# Nanobody design against a ribbon-helix-helix protein

The target was a ribbon-helix-helix domain-containing protein from Planctomycetaceae.

Target sequence: MPQNTLNQYRDDNTREIDLADGSKRSVRMTPLLWEKLEFLQIVEGVTTAELATYALEEMTLQDVTFDRAFRGVVAHLANRWT

Starting nanobody, numbered sequentially along the chain: QVQLQESGGGLVQTGGSLRLSCKASGRTSSIRSMAWSRQAPGKQREFVASILWSDGKTYYSGSVKGRFTVSRDNAKETVYLQMNDLKPEDSAVYYCAAESGSGSASPRGYIVYWGRGTQVTVSS

Predicted starting complex, target first:
Amino acid sequence: MPQNTLNQYRDDNTREIDLADGSKRSVRMTPLLWEKLEFLQIVEGVTTAELATYALEEMTLQDVTFDRAFRGVVAHLANRWT
Amino acid sequence: QVQLQESGGGLVQTGGSLRLSCKASGRTSSIRSMAWSRQAPGKQREFVASILWSDGKTYYSGSVKGRFTVSRDNAKETVYLQMNDLKPEDSAVYYCAAESGSGSASPRGYIVYWGRGTQVTVSS
Repeated sequence: MPQNTLNQYRDDNTREIDLADGSKRSVRMTPLLWEKLEFLQIVEGVTTAELATYALEEMTLQDVTFDRAFRGVVAHLANRWT
Repeated sequence: QVQLQESGGGLVQTGGSLRLSCKASGRTSSIRSMAWSRQAPGKQREFVASILWSDGKTYYSGSVKGRFTVSRDNAKETVYLQMNDLKPEDSAVYYCAAESGSGSASPRGYIVYWGRGTQVTVSS
């Protein structure tokens, strides 16, 4: 591989999302959950910033990490449609 | 609260067409999208098609893409599902759904409401 390609080795399950304050945050989810996120963005017109806001609330309510809260928000919201 | 009323189901031969309607009533001002799902006996409910309220963008499951068209009435909280080239595997109860906000930022504040369903039966 060319030595000037530094980010090609990241896990397919970890991607950056945009937050409401304009910053970014890395989140680890399965490919299935990433598909559910895309589904929500299309069907509901939600942004990752809106979903992250929900996850921050769920962190506090459930006393869990952001990644666990975000995965839960995505799964819960997507599953309401099936 | 949002109430949904489906209509237009029935019996049709393979290759035929039907048009389903769904009217939303009640507290409809915060609807974000409306959708169709279906459930055949012994199967899980599956997503069929949706339409986003803000810009009219549509999305279809792979099993119906190219045969079904979701649309909305410009003046009302009504959506349609035009079903063409129907196949026996399309036989199901078709449910209308609407996603509406309650003003809360919490995920618990966005509720998906479901109609009672309308039966579509496609005969061989």

All structures and changes in binding were predicted by computation, and none was confirmed by measurement.

## CDR3 and the target's helices

Round 1 tested P107Y+V112L, which gave a predicted gain in affinity. In the binder's CDR3, P107 had rested on target Y54 and L77; tyrosine kept both and also reached target E58, V73 and H76. Binder L112, like the valine, lay against target R80 and W81, although binder A97 lost contact with the latter. The ring's wider coverage probably helped, but neither swap was tested alone. This variant became the template, the best design so far and the basis for further swaps.

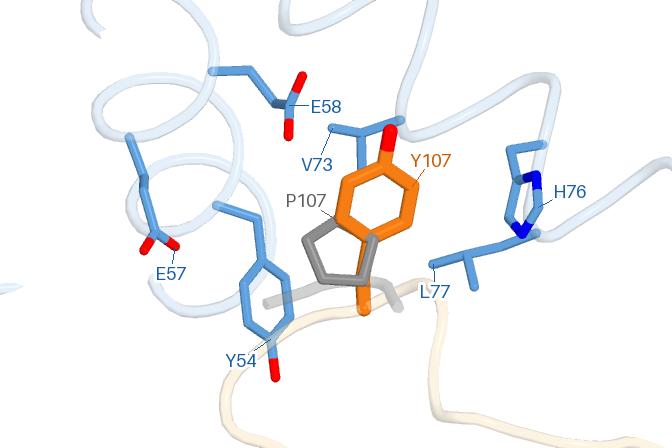
P107Y beside target Y54, E58, V73, H76 and L77, with the old side chain gray, the new one orange and target residues blue. In every panel, a dashed line is a polar contact in that particular model; the discussion ignores those that don't recur across predictions.

In round 2, should the binder carry R108Y+L112S, its affinity was expected to fall sharply. Binder R108 had formed a salt bridge with target E58, and L112 had covered target R80 and W81. The variant could not be placed reliably on the target, so the loss of charge and nonpolar surface was only a possible explanation.

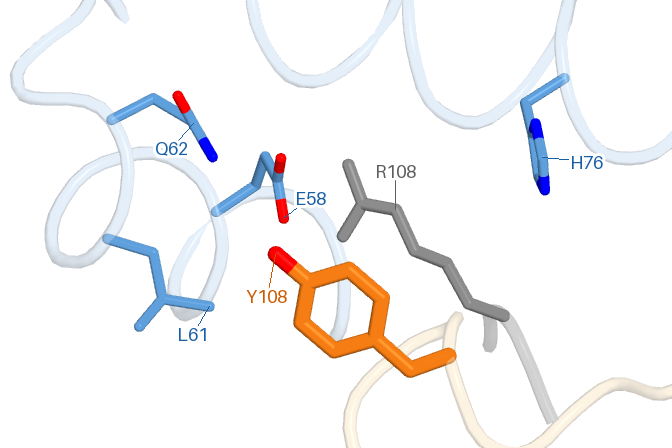
R108Y with target E58, L61, Q62 and H76.

## CDR1, CDR2 and the region around target E44

On the prediction for round 3, R32H+A35F would make binding much weaker. In CDR1, R32 had only grazed target E44, V46 and E50, while A35 sat against target W81. Phenylalanine may have crowded that tryptophan, but no dependable model of the complex emerged to show it.

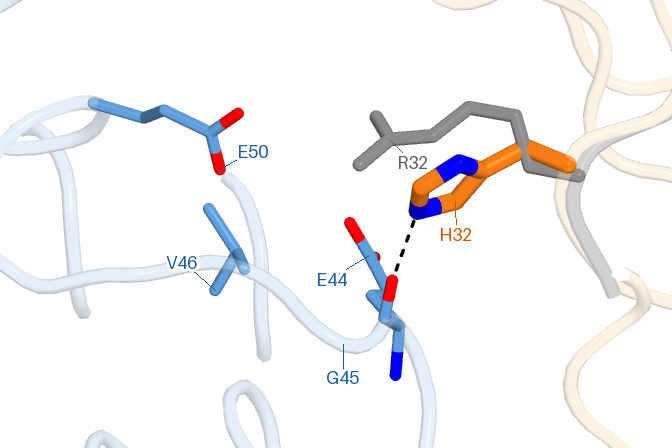
R32H with target E44, G45, V46 and E50.

The call for L52Y+Y59F in round 4 was that predicted binding went down. In CDR2, Y52 kept leucine's contact with target E44 and added a hydrogen bond to its backbone. Binder F59 lay on target I42 and G45, where tyrosine had covered I42 and V43. The new bond may not have repaid the lost nonpolar contact.

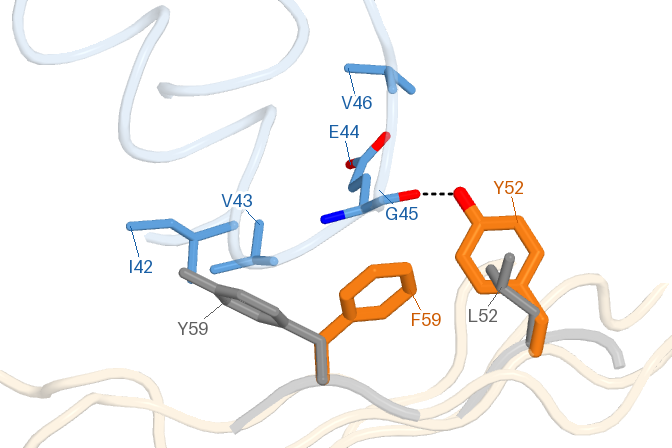
L52Y+Y59F near target I42 through V46, with the old binder laid onto the new pose.

In round 5, the S33D+Y59L variant performed worse than the template in the prediction. Binder L59 retained the contacts with target I42 and V43. Binder S33 had brushed target V43 and E44, whereas aspartate brushed target W81. A negative charge was plausibly unwelcome near target E44, though such faint contacts settled little.

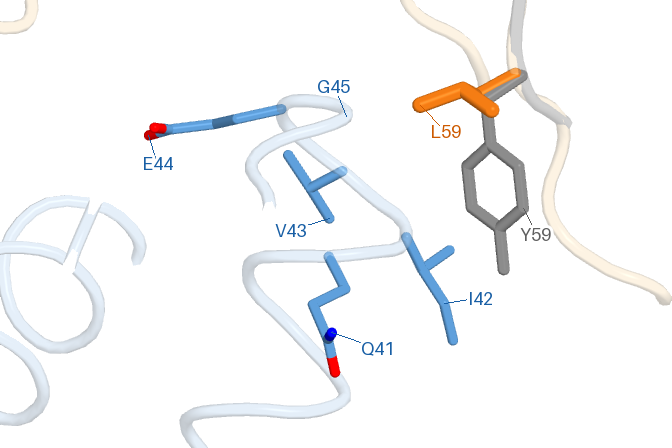
Y59L near target Q41 through G45, with the old binder superimposed on the new pose.

With L52K+R108Q in place in round 6, the target was predicted to be engaged less well than by the template. Binder K52 gave up leucine's contact with target E44, and Q108 lost the salt bridge to target E58. Binder A97 regained target W81, but Y107 left target E58 and E99 lost its salt bridge to target R80. Either swap could have been responsible.

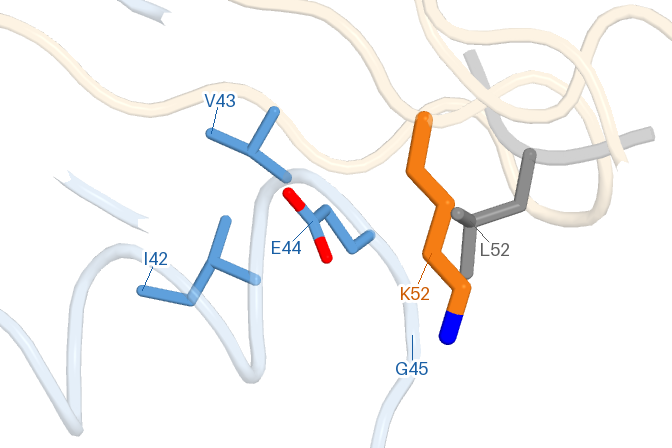
L52K with target I42, V43, E44 and G45.

Variant R32Y+L52Y, assessed in round 7, showed a computed loss in affinity. Binder position 32 remained peripheral, while Y52 spread beyond target E44 onto V43 and G45. The contacts did not explain the loss, although both variants containing L52Y had now fallen behind.

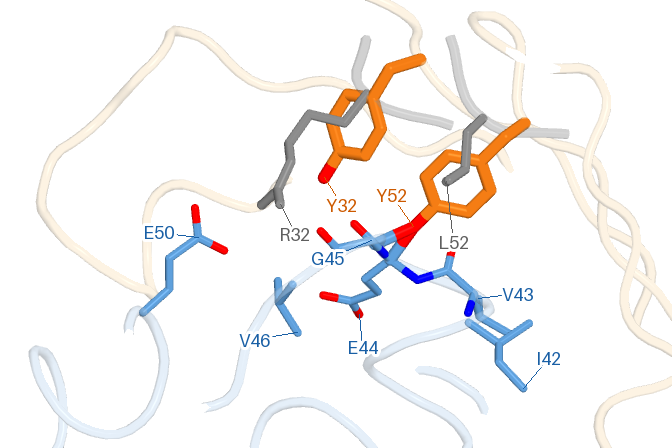
R32Y+L52Y with target V43, E44, G45 and E50.

## CDR3 between target E44 and R80

In round 8, should the binder carry Y110R+I111V, its affinity was expected to rise greatly. Binder Y110 had leaned on target Y54 and hydrogen-bonded to it. Arginine gave up that bond but kept the packing and a backbone hydrogen bond to target R80. It also lay along target V46 and L77 and formed salt bridges with target E44 and E50.

A long aliphatic stem with a charged tip apparently suited this nonpolar patch edged with acids. Binder position 111 only skimmed target R80 before and after, making arginine the likelier contributor, though it was not tested alone. Both swaps entered the template.

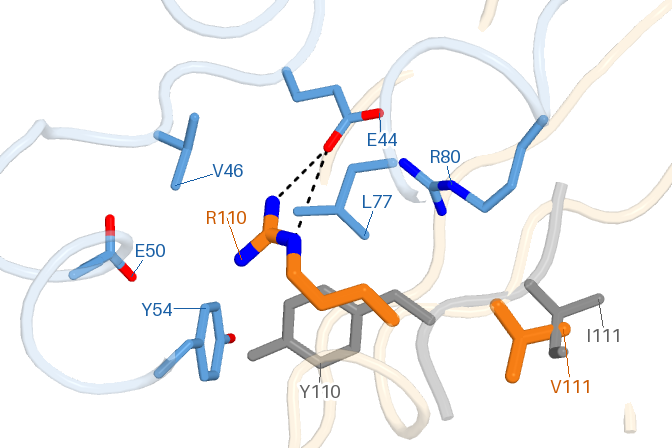
Y110R+I111V among target E44, V46, E50, Y54, L77 and R80.

## CDR2 at target I42 and V43

On the prediction for round 9, L52F+Y59K would make binding far weaker. Binder F52 added target V43 to the E44 and G45 that leucine touched in the new template, while K59 held target I42 but lost V43. Binder S33 also lost a hydrogen bond to the backbone of target V43, and R110 slipped off target V46, suggesting that the disturbance had spread.

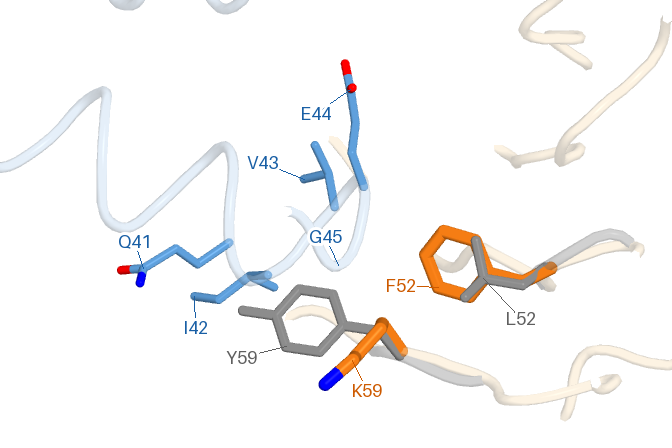
L52F+Y59K near target Q41 through G45, with the old binder laid onto the new pose.

For S50Y+Y59D in round 10, the computed call was that binding went steeply down. Binder S50 had touched target V43, and tyrosine reached I42 as well. Binder D59, however, kept only a glancing contact with target I42. A carboxylate probably suited these hydrophobic residues poorly, and the bulk at position 50 may have added strain.

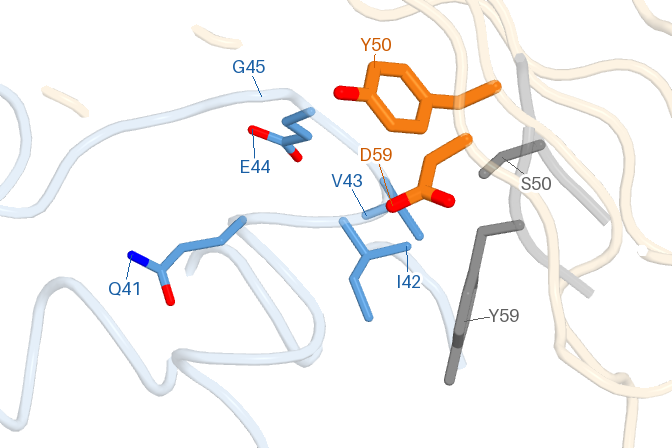
S50Y+Y59D with target Q41 through G45.

## Binder position 110 and the target's acidic pair

In round 11, the L52R+R110K variant was predicted to perform worse than the template. Binder K110 kept target Y54, L77 and the backbone bond to R80, but lost target V46 and both salt bridges. Binder R52 traded contact with target E44 for a hydrogen bond to the backbone of target I42. New contacts elsewhere, with target F39 and W81, evidently did not compensate. Lysine's smaller tip seemed unable to span both acids.

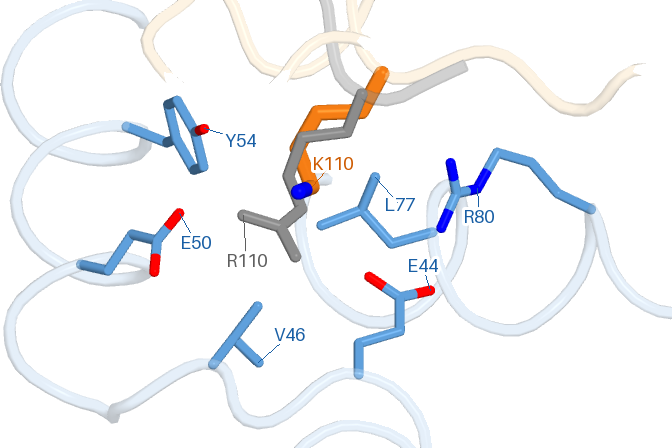
R110K among target E44, V46, E50, Y54, L77 and R80.

With L52F+R110K in place in round 12, modelled binding was far poorer than the template's. Binder K110 bridged to target E44 but lost E50, V46 and Y54, while F52 again covered target V43 through G45. This variant differed from the previous one only at position 52, so phenylalanine appeared to cost more there than arginine, despite its broader packing.

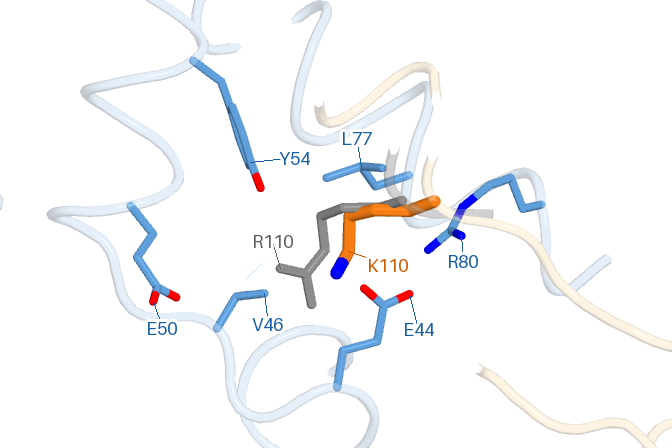
R110K with target E44, E50, Y54 and L77.

Variant R110I+L112G, in round 13, brought a large predicted loss in affinity. Of arginine's partners, binder I110 retained only target L77, and G112 had no side chain to lay against target R80 and W81. Although binder E99 gained target W81, removing charge pairing and nonpolar cover together probably explained the result.

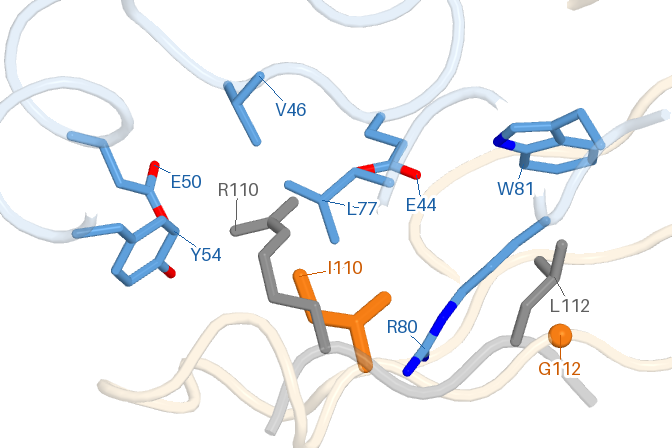
R110I+L112G with target E44, E50, L77, R80 and W81.

## Along the CDR3 loop

In round 14, should the binder carry Y107V+L112I, its affinity was expected to hold roughly steady. Binder V107 kept target Y54, E58 and L77 but lost V73 and H76. Binder I112 preserved leucine's contacts, and E99 gained target W81. The full reach of tyrosine therefore seemed dispensable in this setting. The template was unchanged.

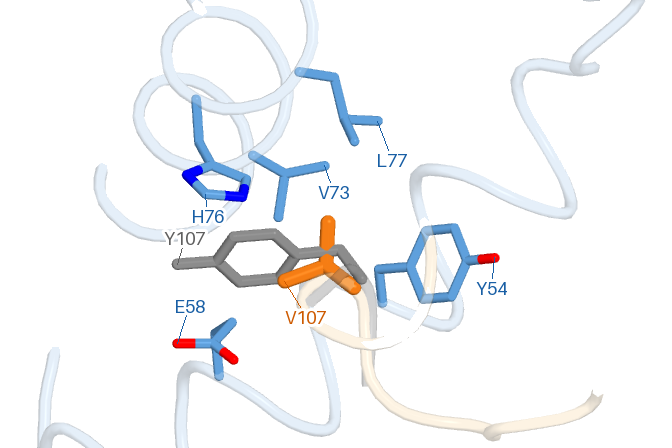
Y107V with target Y54, E58, V73, H76 and L77.

On the prediction for round 15, E99A+G101V would make binding stronger. Binder E99 had formed a salt bridge with target R80 but also sat close to the like charge of target E44. Alanine touched that glutamate without the charge, and position 101 made no lasting contact before or after. Binder R110 gained a hydrogen bond to target Y54, while R32 lost a salt bridge to target E50. Relief of repulsion plausibly outweighed the lost bridges, though valine might have influenced the loop's shape. Both swaps joined the template.

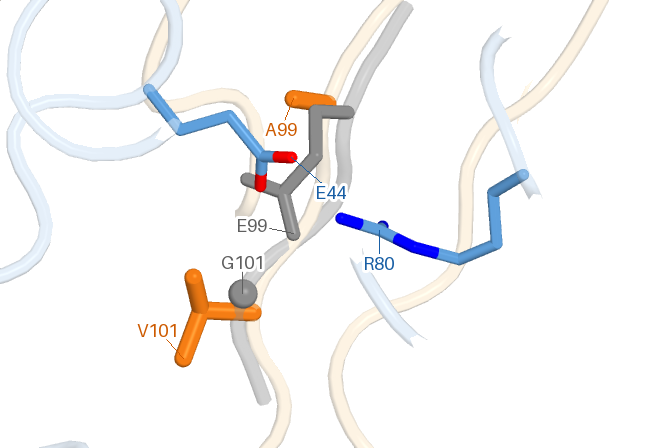
E99A+G101V with target E44 and R80.

The call for A105G+S106T in round 16 was that predicted binding stayed about flat. Glycine gave up binder A105's contact with target E57, and T106, like serine, only grazed the target near Y54. This edge seemed to contribute little, and neither swap was kept.

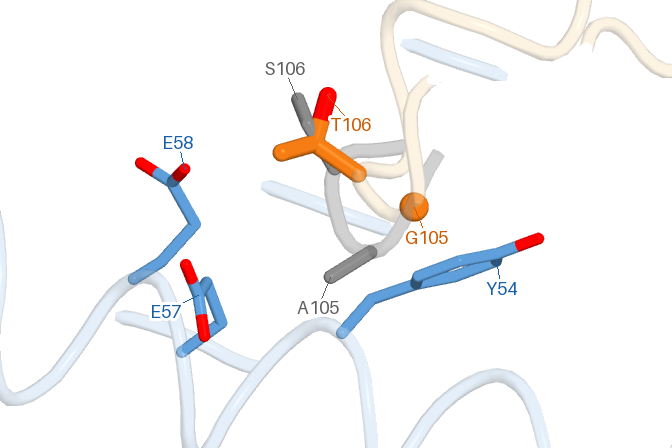
A105G+S106T with target Y54, E57 and E58.

In round 17, the Y59P+Y107R variant was computed to perform about on par with the template. Binder R107 lost target L77 but formed a salt bridge with target E58 and a hydrogen bond to H76. Binder P59 kept target I42 and lost V43, whose backbone bond passed from binder S33 to S50. Gains and losses may have cancelled, and the template stood.

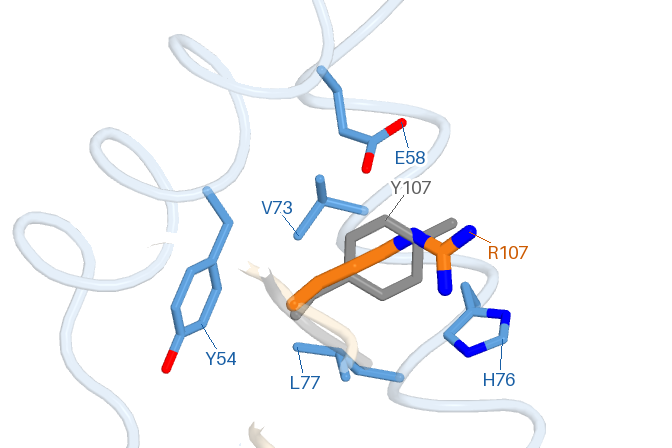
Y107R with target Y54, E58, V73, H76 and L77.

## Around target R80 and W81

With R108L+L112F in place in round 18, the target was predicted to be held less well than by the template. Binder R108 had no stable partner by this stage, whereas leucine touched target H76. Binder F112 stayed on target R80 and W81, and Y59 gained target F39. These contacts did not account for the decline; lost positive charge or an awkward fit of the ring were possibilities.

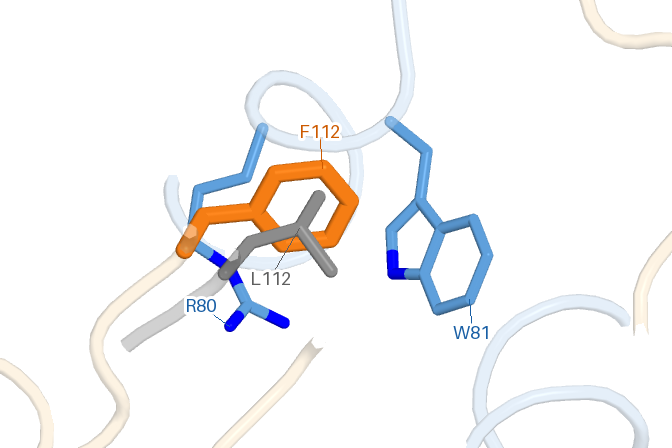
L112F with target R80 and W81.

Variant S33Y+L112M, in round 19, gave a large computed loss in affinity. Binder M112 kept leucine's partners. Binder Y33 exchanged serine's bond to the backbone of target V43 for one to target E44, and pressed against target E44 and W81. Binder S50 took over the backbone bond, but A99 lost target E44 and R110 lost target V46. The larger ring may have displaced its neighbours.

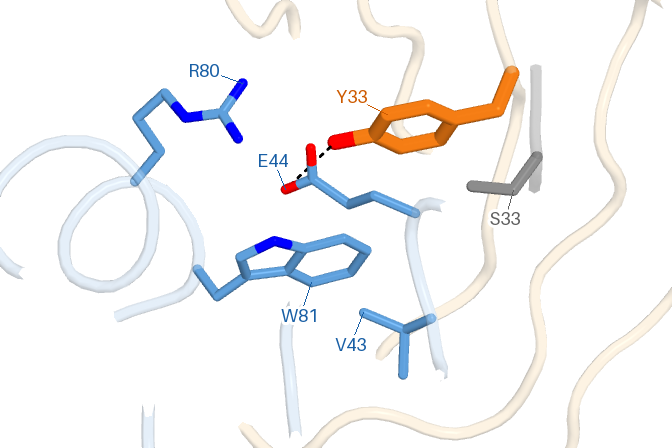
S33Y with target V43, E44, R80 and W81.

## The interface as a whole

The best design was the template from round 15, carrying E99A+G101V+P107Y+Y110R+I111V+V112L. It was predicted to bind far better than the starting nanobody, and its interface was modelled with confidence.

Final sequence: QVQLQESGGGLVQTGGSLRLSCKASGRTSSIRSMAWSRQAPGKQREFVASILWSDGKTYYSGSVKGRFTVSRDNAKETVYLQMNDLKPEDSAVYYCAAASVSGSASYRGRVLYWGRGTQVTVSS

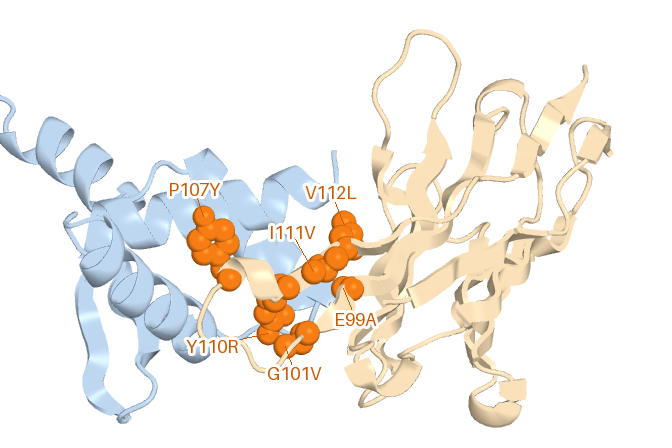
The whole final complex, with the target pale blue, the binder pale orange and side chains that differ from the start as orange spheres.

The predictions favored a binder anchored by CDR3. Arginine at position 110 paired with target E44 and E50 while lying across target V46, Y54 and L77, and every variant that replaced it fell behind. Tyrosine at 107 covered the adjoining helical surface, although valine and arginine were tolerated alongside other swaps. Leucine or isoleucine at 112 suited target R80 and W81, and a small, neutral residue at 99 appeared preferable to an acid beside target E44.

Outside CDR3, the favored binder kept small residues at S33, A35 and S50, with L52 and Y59 covering target I42 through G45. Its framework residues F47 and W114, never varied, helped enclose target W81.

The predictions disfavored variants with aromatic residues at binder positions 33, 35, 50 or 52, acids at 33 or 59, lysine at 59, a positive charge at 52, or a replacement for R108. The same held for glycine, serine, methionine or phenylalanine at 112. Because swaps always came in pairs, each of these preferences remained an inference, but together they favored matched charge and size over simply adding contacts.